The target was coiled-coil-helix-coiled-coil-helix domain-containing protein 7, and the binder was a nanobody.

Target sequence: MSRNVQRLRDHDTNPCLAETDASRQCMDDNNYRKDMCASYFLKYKNCRKFWHAIMIQRRRDDVKPNMPTADERENILKSIGGTPY

Starting nanobody, with residues numbered sequentially along the chain: QVQLQESGGGLVQAGGSLRLSCAASGSDLSGSMVGWYRQAPGKQREFVAISANGIILYAGSVKGRFTISRDNAKNTVYLQMNSLEPEDTAVYYCNVLKSNKLYWGQGTQVTVSA

Predicted complex (target, then binder):
């Protein structure tokens, strides 16, 4: 019996996977110069801040799981009209 | 059931200032994520500012000009808008995320003339 655990890039546990990938792609495209990718790093930072705030609020409200699942996050973003990062 | 009412909009000349208020009733705002959003004619609603749990985010286009704050005793959220530009013209909405539900106000019009 094999255990097939989701990879490190689990969509349900990493709300900022796309932003992480975009930052990596920018670095790859720009010879690893961080100054060329500042806007991507800012988007990643804001993504983390936003979902951290949501997680704290859900914990306070006793909503499980505290970090919303991928489907729940999609619904939240849709209801606010897009990403706030 | 949370009800939100924005106020403080109006006509202002470029470079001017306005303070928007969002008064909440039906529930206490403390512990809630509150935000300001805006929608210009023919555009999608866009994020302006969010305040939650000691965390504050601003859209890049308003950072340094706008300040979100709240007064929990008055159950009210504010948006101080300075150095207004014509592109800030929009209907401004506040919202609250509480107990996994999102509540919106009806909006207040801000018009910035050149």
């Amino acid at each position: 019996m094999s255990r097939n655990v989701q990879r490190l890039r689990d969509h349900d546990t990493n709300p900022c996977l796309a932003e992480t990938d975009a930052s990596r792609q920018c670095m790859d495209d720009n010879n690893y110069r961080k100054d060329m990718c500042a806007s991507y790093f800012l988007k990643y930072k804001n993504c983390r801040k936003f979902w951290h705030a949501i997680m704290i609020q859900r914990r306070r409200d006793d909503v499980k799981p505290n970090m919303p699942t991928a489907d729940e996050r999609e619904n939240i973003l849709k209801s606010i009209g897009g990403t706030p990062y | 059931q949370v009800q939100l009412q924005e106020s403080g909009g109006g006509l202002v000349q470029a470079g001017g200032s306005l303070r928007l208020s969002c008064a909440a009733s039906g529930s206490d705002l403390s512990g809630s994520m509150v935000g300001w959003y805006r929608q210009a004619p023919g555009k999608q609603r866009e994020f302006v500012a969010i305040s939650a749990n000691g965390i504050i985010l601003y859209a890049g286009s308003v950072k340094g000009r706008f300040t979100i704050s709240r007064d929990n005793a008055k159950n009210t959220v504010y948006l101080q808008m300075n150095s207004l530009e014509p592109e800030d013209t929009a209907v401004y909405y506040c919202n609250v995320l509480k107990s996994n539900k999102l509540y919106w106000g009806q909006g207040t019009q801000v018009t910035v003339s050149a």

Everything said here about structure and binding was computed; none of it was measured at the bench.

The first step made two substitutions: S to L at position 32, in CDR1, and L to P at position 57, in CDR2. Predicted affinity stayed about where it was, so the starting design remained the parent. In the parent, S32 made only slight contact with the target's Q57, and L32 did no more. L57 had rested against the target's N46 and K49; P57 kept N46 and lost K49. Small gains and losses elsewhere in the interface may have offset one another, though the contacts don't settle it.

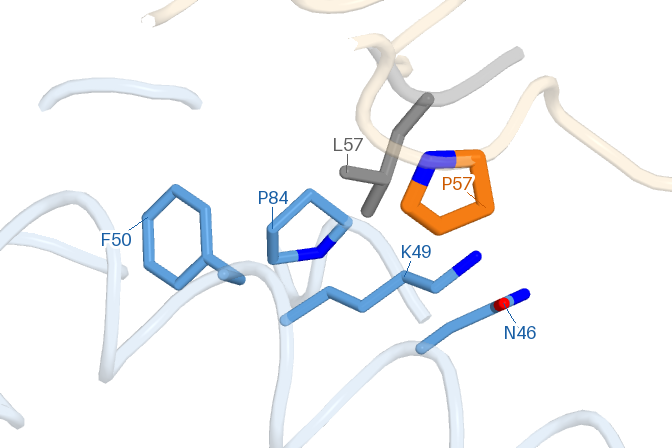
L to P at position 57, with the target's N46, K49, F50 and P84. In every panel, a dashed line is a polar contact in that particular model; some don't hold up in repeat predictions, and the text doesn't count them.

The next step was a single substitution in CDR1, M to T at position 33. It was predicted to be damaging, and the parent stood. M33 had sat against three target residues, F50, A53 and I54, which form a largely nonpolar patch. With T33 the model gave no placement firm enough to read contacts from. A likely reason is that threonine, shorter and more polar than methionine, filled that patch less well.

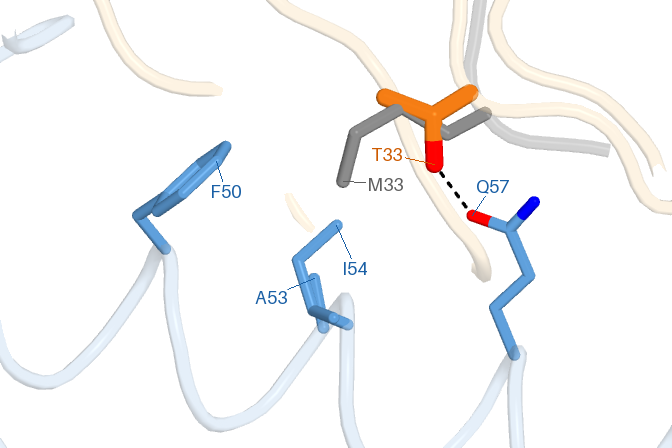
M to T at position 33, with the target's F50, A53, I54 and Q57.

Then came two substitutions in CDR2: I to R at position 50 and I to Y at position 55. Computed binding went down by a large margin, and the parent was kept. I50 had packed against the target's F50 and P84, and I55 against its K49 and A53. The modelled position of the new pair was too uncertain to interpret. Arginine's charge probably fitted poorly beside F50 and P84, but the two substitutions came together, so the loss can't be assigned to either.

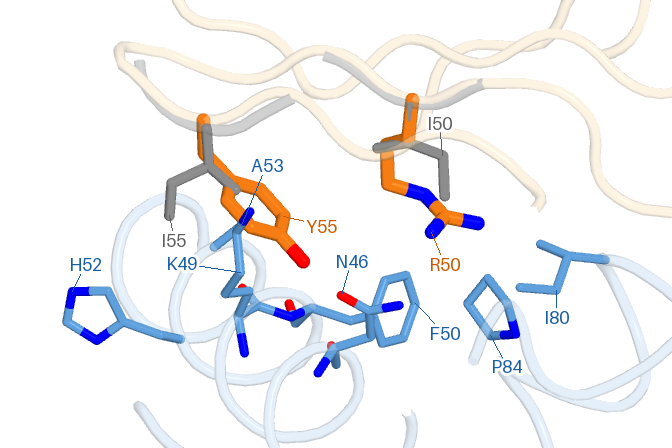
I to R at position 50 and I to Y at position 55, laid onto the earlier design's pose, with the target's N46, K49, F50, H52, A53, I80 and P84.

The fourth step paired G to S at position 31, in CDR1, with L to F at position 97, in CDR3. Together they were expected to enhance affinity, and this version became the parent. The backbone of residue 31 switched its hydrogen bond from the target's R60 to its Q57. L97 had touched Q57 and bonded to it through its backbone; F97 lay against I54 instead. The larger aromatic ring may have made better use of that nonpolar neighbor, but the pair was never separated.

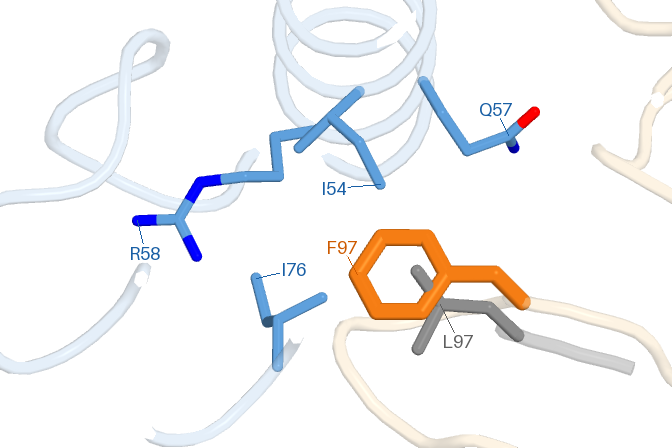
L to F at position 97, with the target's I54, Q57, R58 and I76.

On that new parent, M became W at position 33 and L became T at position 102, in CDR3. Predicted binding was weaker, and the parent stayed. W33 still reached the target's F50, A53 and I54 but lost contact with Q57. L102 had packed against S79 and I80; T102 kept only S79, adding a hydrogen bond from its side chain to that residue's backbone. The whole binder also shifted on the target. Tryptophan's bulk may have forced that shift, and threonine gave up nonpolar contact, so either could have contributed.

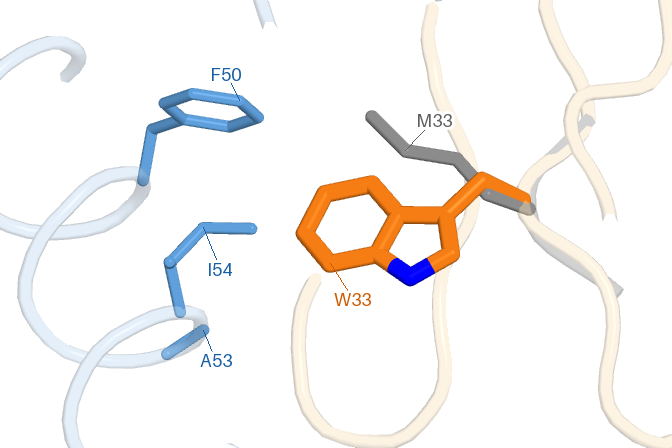
M to W at position 33, with the old binder laid onto the new pose and the target's F50, A53 and I54.

Position 102 was then changed alone, from L to F. The substitution was predicted to be advantageous, and it was carried forward into the parent. F102 kept its contact with the target's I80 and let go of S79. Elsewhere, F97 picked up the target's R58, and the backbone of S31 returned to bonding with R60. Since this was the only change, the gain belongs to it. The likely reason is that a large aromatic side chain suited the nonpolar I80.

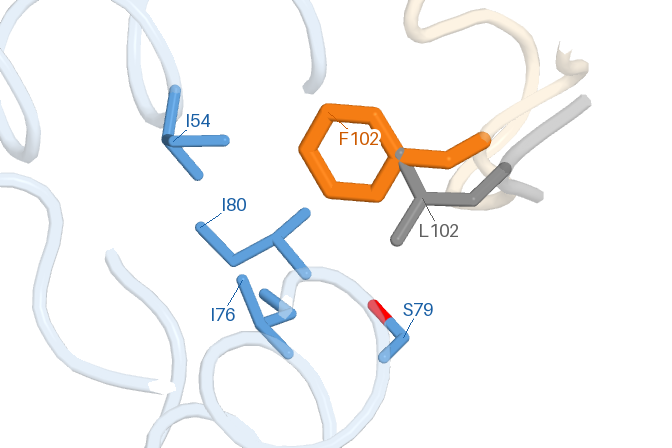
L to F at position 102, with the target's I54, I76, S79 and I80.

The seventh step combined Y to Q at position 58, in CDR2, with S to A at position 99, in CDR3. Both together were tolerated: computed binding hardly moved, and the parent was unchanged. Residue 58 held the target's N46, and residue 99 held its D61, each through a backbone hydrogen bond. Both bonds survived. That fits the chemistry, since a bond made by the backbone depends less on which side chain is attached.

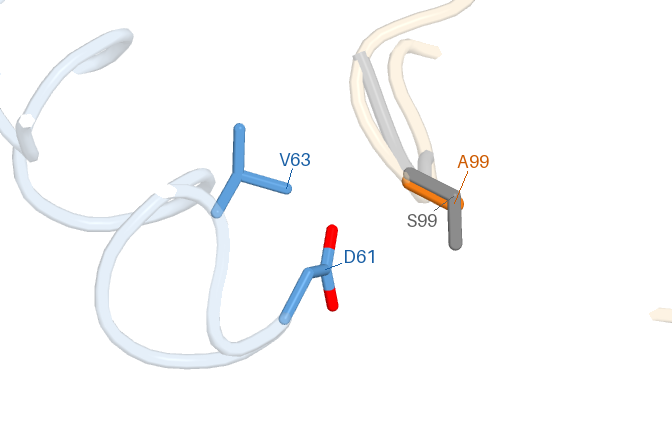
S to A at position 99, with the target's D61 and V63.

Next, M went to V at position 33 and F went to N at position 102. Predicted affinity fell sharply, and the parent held its place. V33 made only light contact with the target's A53, I54 and Q57, where M33 had packed firmly against F50, A53 and I54. N102 swapped the contact with I80 for a hydrogen bond and contact with S79. The probable cause is lost nonpolar surface at both positions, though their shares can't be told apart.

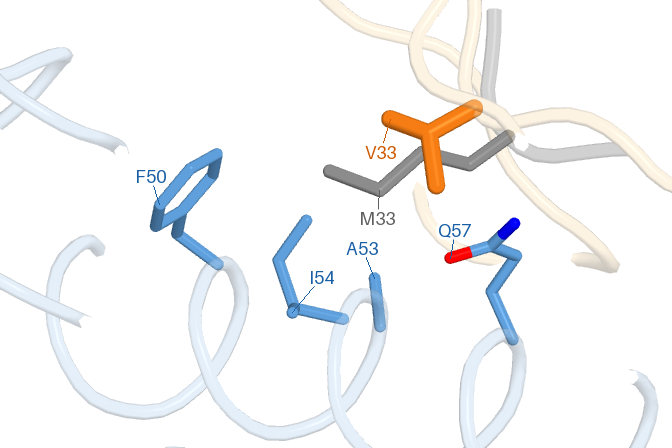
M to V at position 33, with the target's F50, A53, I54 and Q57.

The following step put L in place of I at position 55 and K in place of S at position 99. Affinity was predicted to stay level, so the parent remained. L55 kept the target's K49 and H52 but lost A53. K99 retained the backbone bond to D61 and added side-chain contact with it. Leucine and isoleucine are close in size and character, which may be why so little changed. Lysine's opposite charge to D61 brought no visible benefit in this pairing.

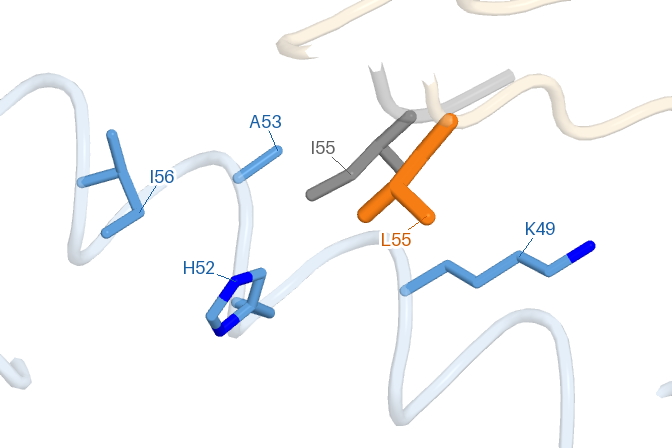
I to L at position 55, with the target's K49, H52, A53 and I56.

Two neighbors in CDR2 were then both turned into tyrosine: I to Y at position 56 and L to Y at position 57. This too was predicted to be neutral, and the parent stayed as it was. Residue 56 lost its backbone hydrogen bond to the target's K49, while Y57 still covered N46, K49 and F50. Several contacts came and went nearby, including a new one between the binder's F47 and the target's Y85. Gains and losses may simply have balanced.

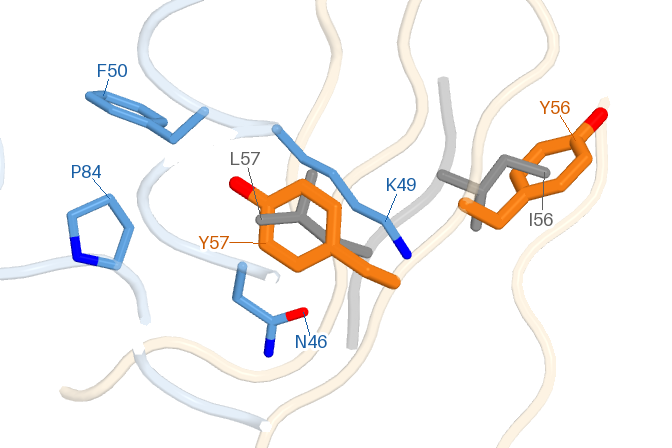
I to Y at position 56 and L to Y at position 57, with the target's N46, K49, F50 and P84.

The next pair was S to A at position 31 and L to I at position 57. Computed binding was essentially unchanged, and the parent was retained. A31 kept the backbone hydrogen bond to the target's R60, and I57 touched the same three residues as before: N46, K49 and F50. With nonpolar side chains of equal size exchanged at 57, and a backbone bond preserved at 31, a flat result is easy to accept.

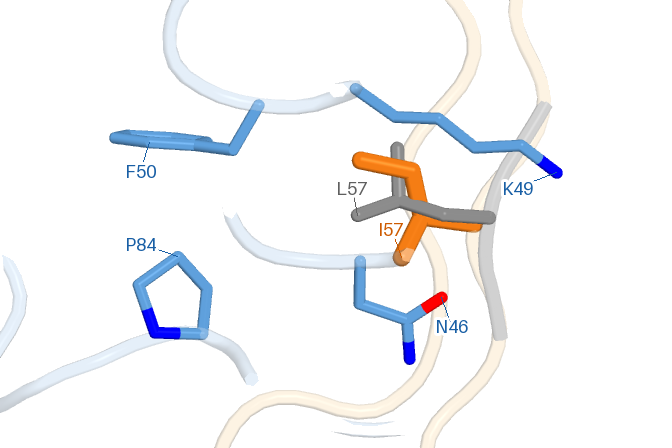
L to I at position 57, with the target's N46, K49, F50 and P84.

Position 99 was next changed by itself, from S to Y. The substitution was predicted to be tolerated, no more, and the parent didn't change. Y99 kept the backbone hydrogen bond to the target's D61 and laid its side chain against the same residue. The extra contact did not translate into stronger predicted binding, perhaps because an aromatic ring gains little from an acidic partner.

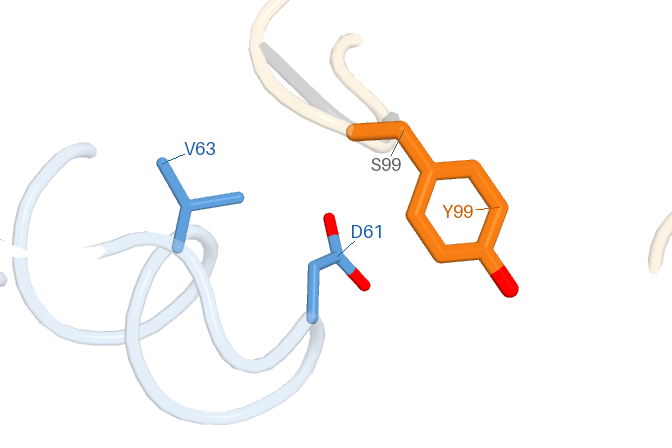
S to Y at position 99, with the target's D61 and V63.

Then A became L at position 52 and L became A at position 57, both in CDR2. Predicted binding was stronger, and this pair was carried into the parent. A52 had made slight contact with the target's A53; L52 packed against both A53 and I56. A57 was smaller and gave up F50 while keeping N46 and K49. The binder's F47 also gained the target's Y85. The larger nonpolar side chain at 52 offers a plausible reason, but no step tested it without the change at 57.

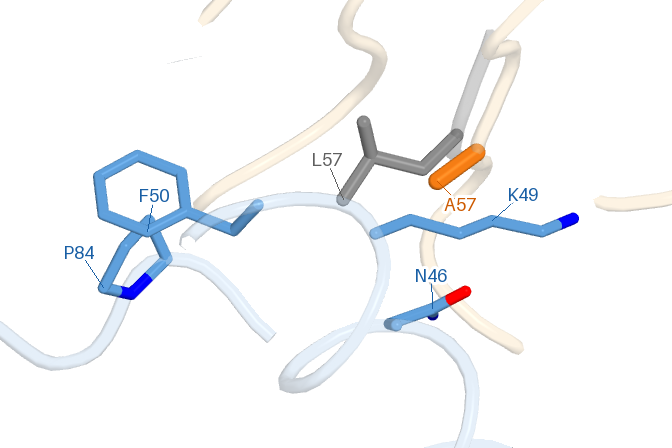
L to A at position 57, with the target's N46, K49, F50 and P84.

In the step after that, S went to N at position 31. It made almost no difference to predicted affinity, and the parent was kept. N31 preserved the backbone hydrogen bond to the target's R60, and no other contact changed. The side chain seems to matter little here, in keeping with a bond that the backbone makes.

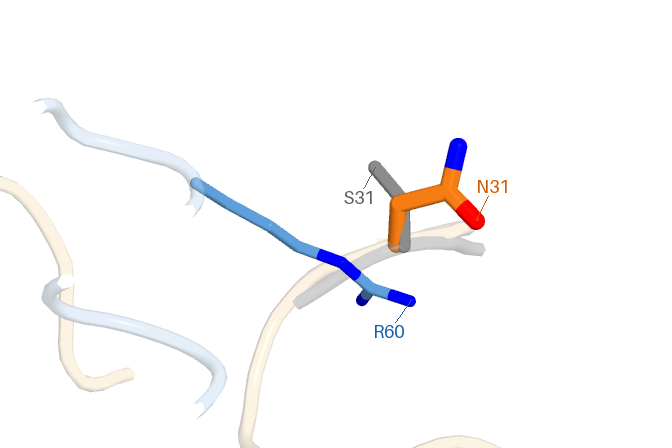
S to N at position 31, with the target's R60.

Next came A to E at position 57 with S to G at position 99. The pair is expected to reduce affinity severely, so the parent stood. E57 kept the target's K49 but lost N46, and G99 still held D61 through its backbone. Farther away, M33 lost F50 and F47 lost P84. Opposite charges on E57 and K49 might have promised a gain, so the contacts at these two positions don't explain the size of the drop. Nor do they show which substitution caused it.

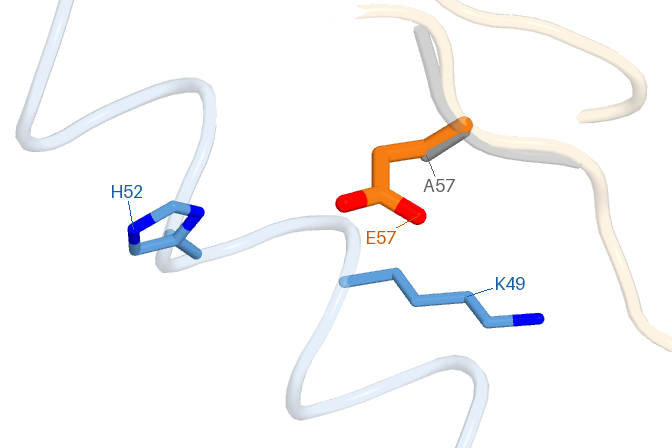
A to E at position 57, with the old binder laid onto the new pose and the target's K49 and H52.

The sixteenth step joined S to N at position 32 with S to K at position 99. The outcome was again level with the parent, which was kept. N32 packed against the target's Q57, which S32 had only grazed, and K99 added contact with D61 while keeping its backbone bond. Against that, the binder's Y37 lost the target's P84. These modest changes may have cancelled out.

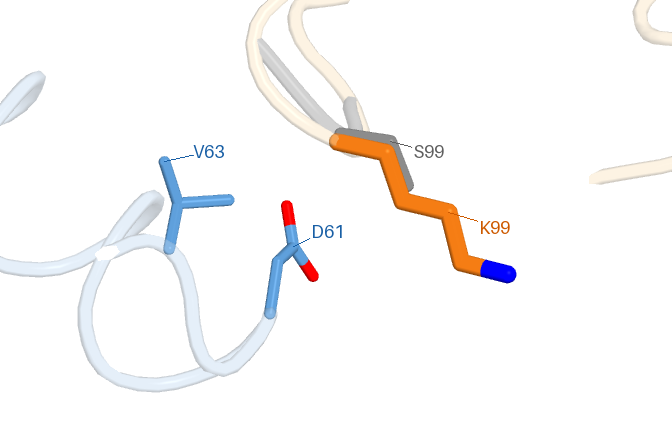
S to K at position 99, with the target's D61 and V63.

The best design overall was therefore the parent from the step that brought in L52 and A57. It differed from the start by S31, L52, A57, F97 and F102, and its predicted binding was far stronger.

Final design: QVQLQESGGGLVQAGGSLRLSCAASGSDLSSSMVGWYRQAPGKQREFVAISLNGIIAYAGSVKGRFTISRDNAKNTVYLQMNSLEPEDTAVYYCNVFKSNKFYWGQGTQVTVSA

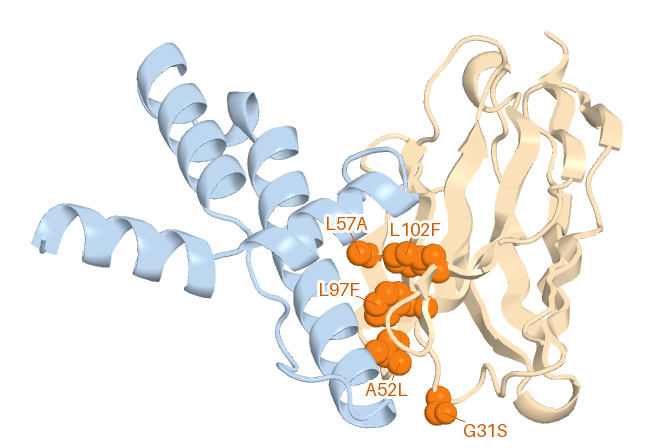
The whole final complex, with the target in pale blue, the binder in pale orange and the side chains that differ from the start as orange spheres.

What the predictions favor for this target is a mostly nonpolar binder surface, set against F50, A53, I54, I56, I80 and P84. Position 33 is central to it. Methionine was best there: threonine alone was worse, and valine and tryptophan each sat in a pair that lost. Position 102 favors a large aromatic side chain; phenylalanine helped by itself, while the pairs carrying polar threonine or asparagine did poorly. Phenylalanine at 97 and leucine at 52 look favorable too, but each arrived with a partner.

Positions 50 and 55 are best kept nonpolar. Leucine was tolerated at 55, whereas arginine at 50 with tyrosine at 55 was among the heaviest losses. Position 57 accepted proline, isoleucine and tyrosine in neutral pairs and alanine in a winning one; glutamate there is best avoided, with the caveat that glycine at 99 came along with it.

At positions 31 and 99 the backbone makes the hydrogen bonds, to R60 and D61, so several side chains are predicted to serve. Extra contact with D61 from lysine or tyrosine at 99 brought no predicted gain. Around the edge, the final model also shows K98 in a salt bridge with D61, N53 bonded to R60, and N100 bonded to R58. Those three were never varied, so keeping them is a sensible precaution, not a tested lesson.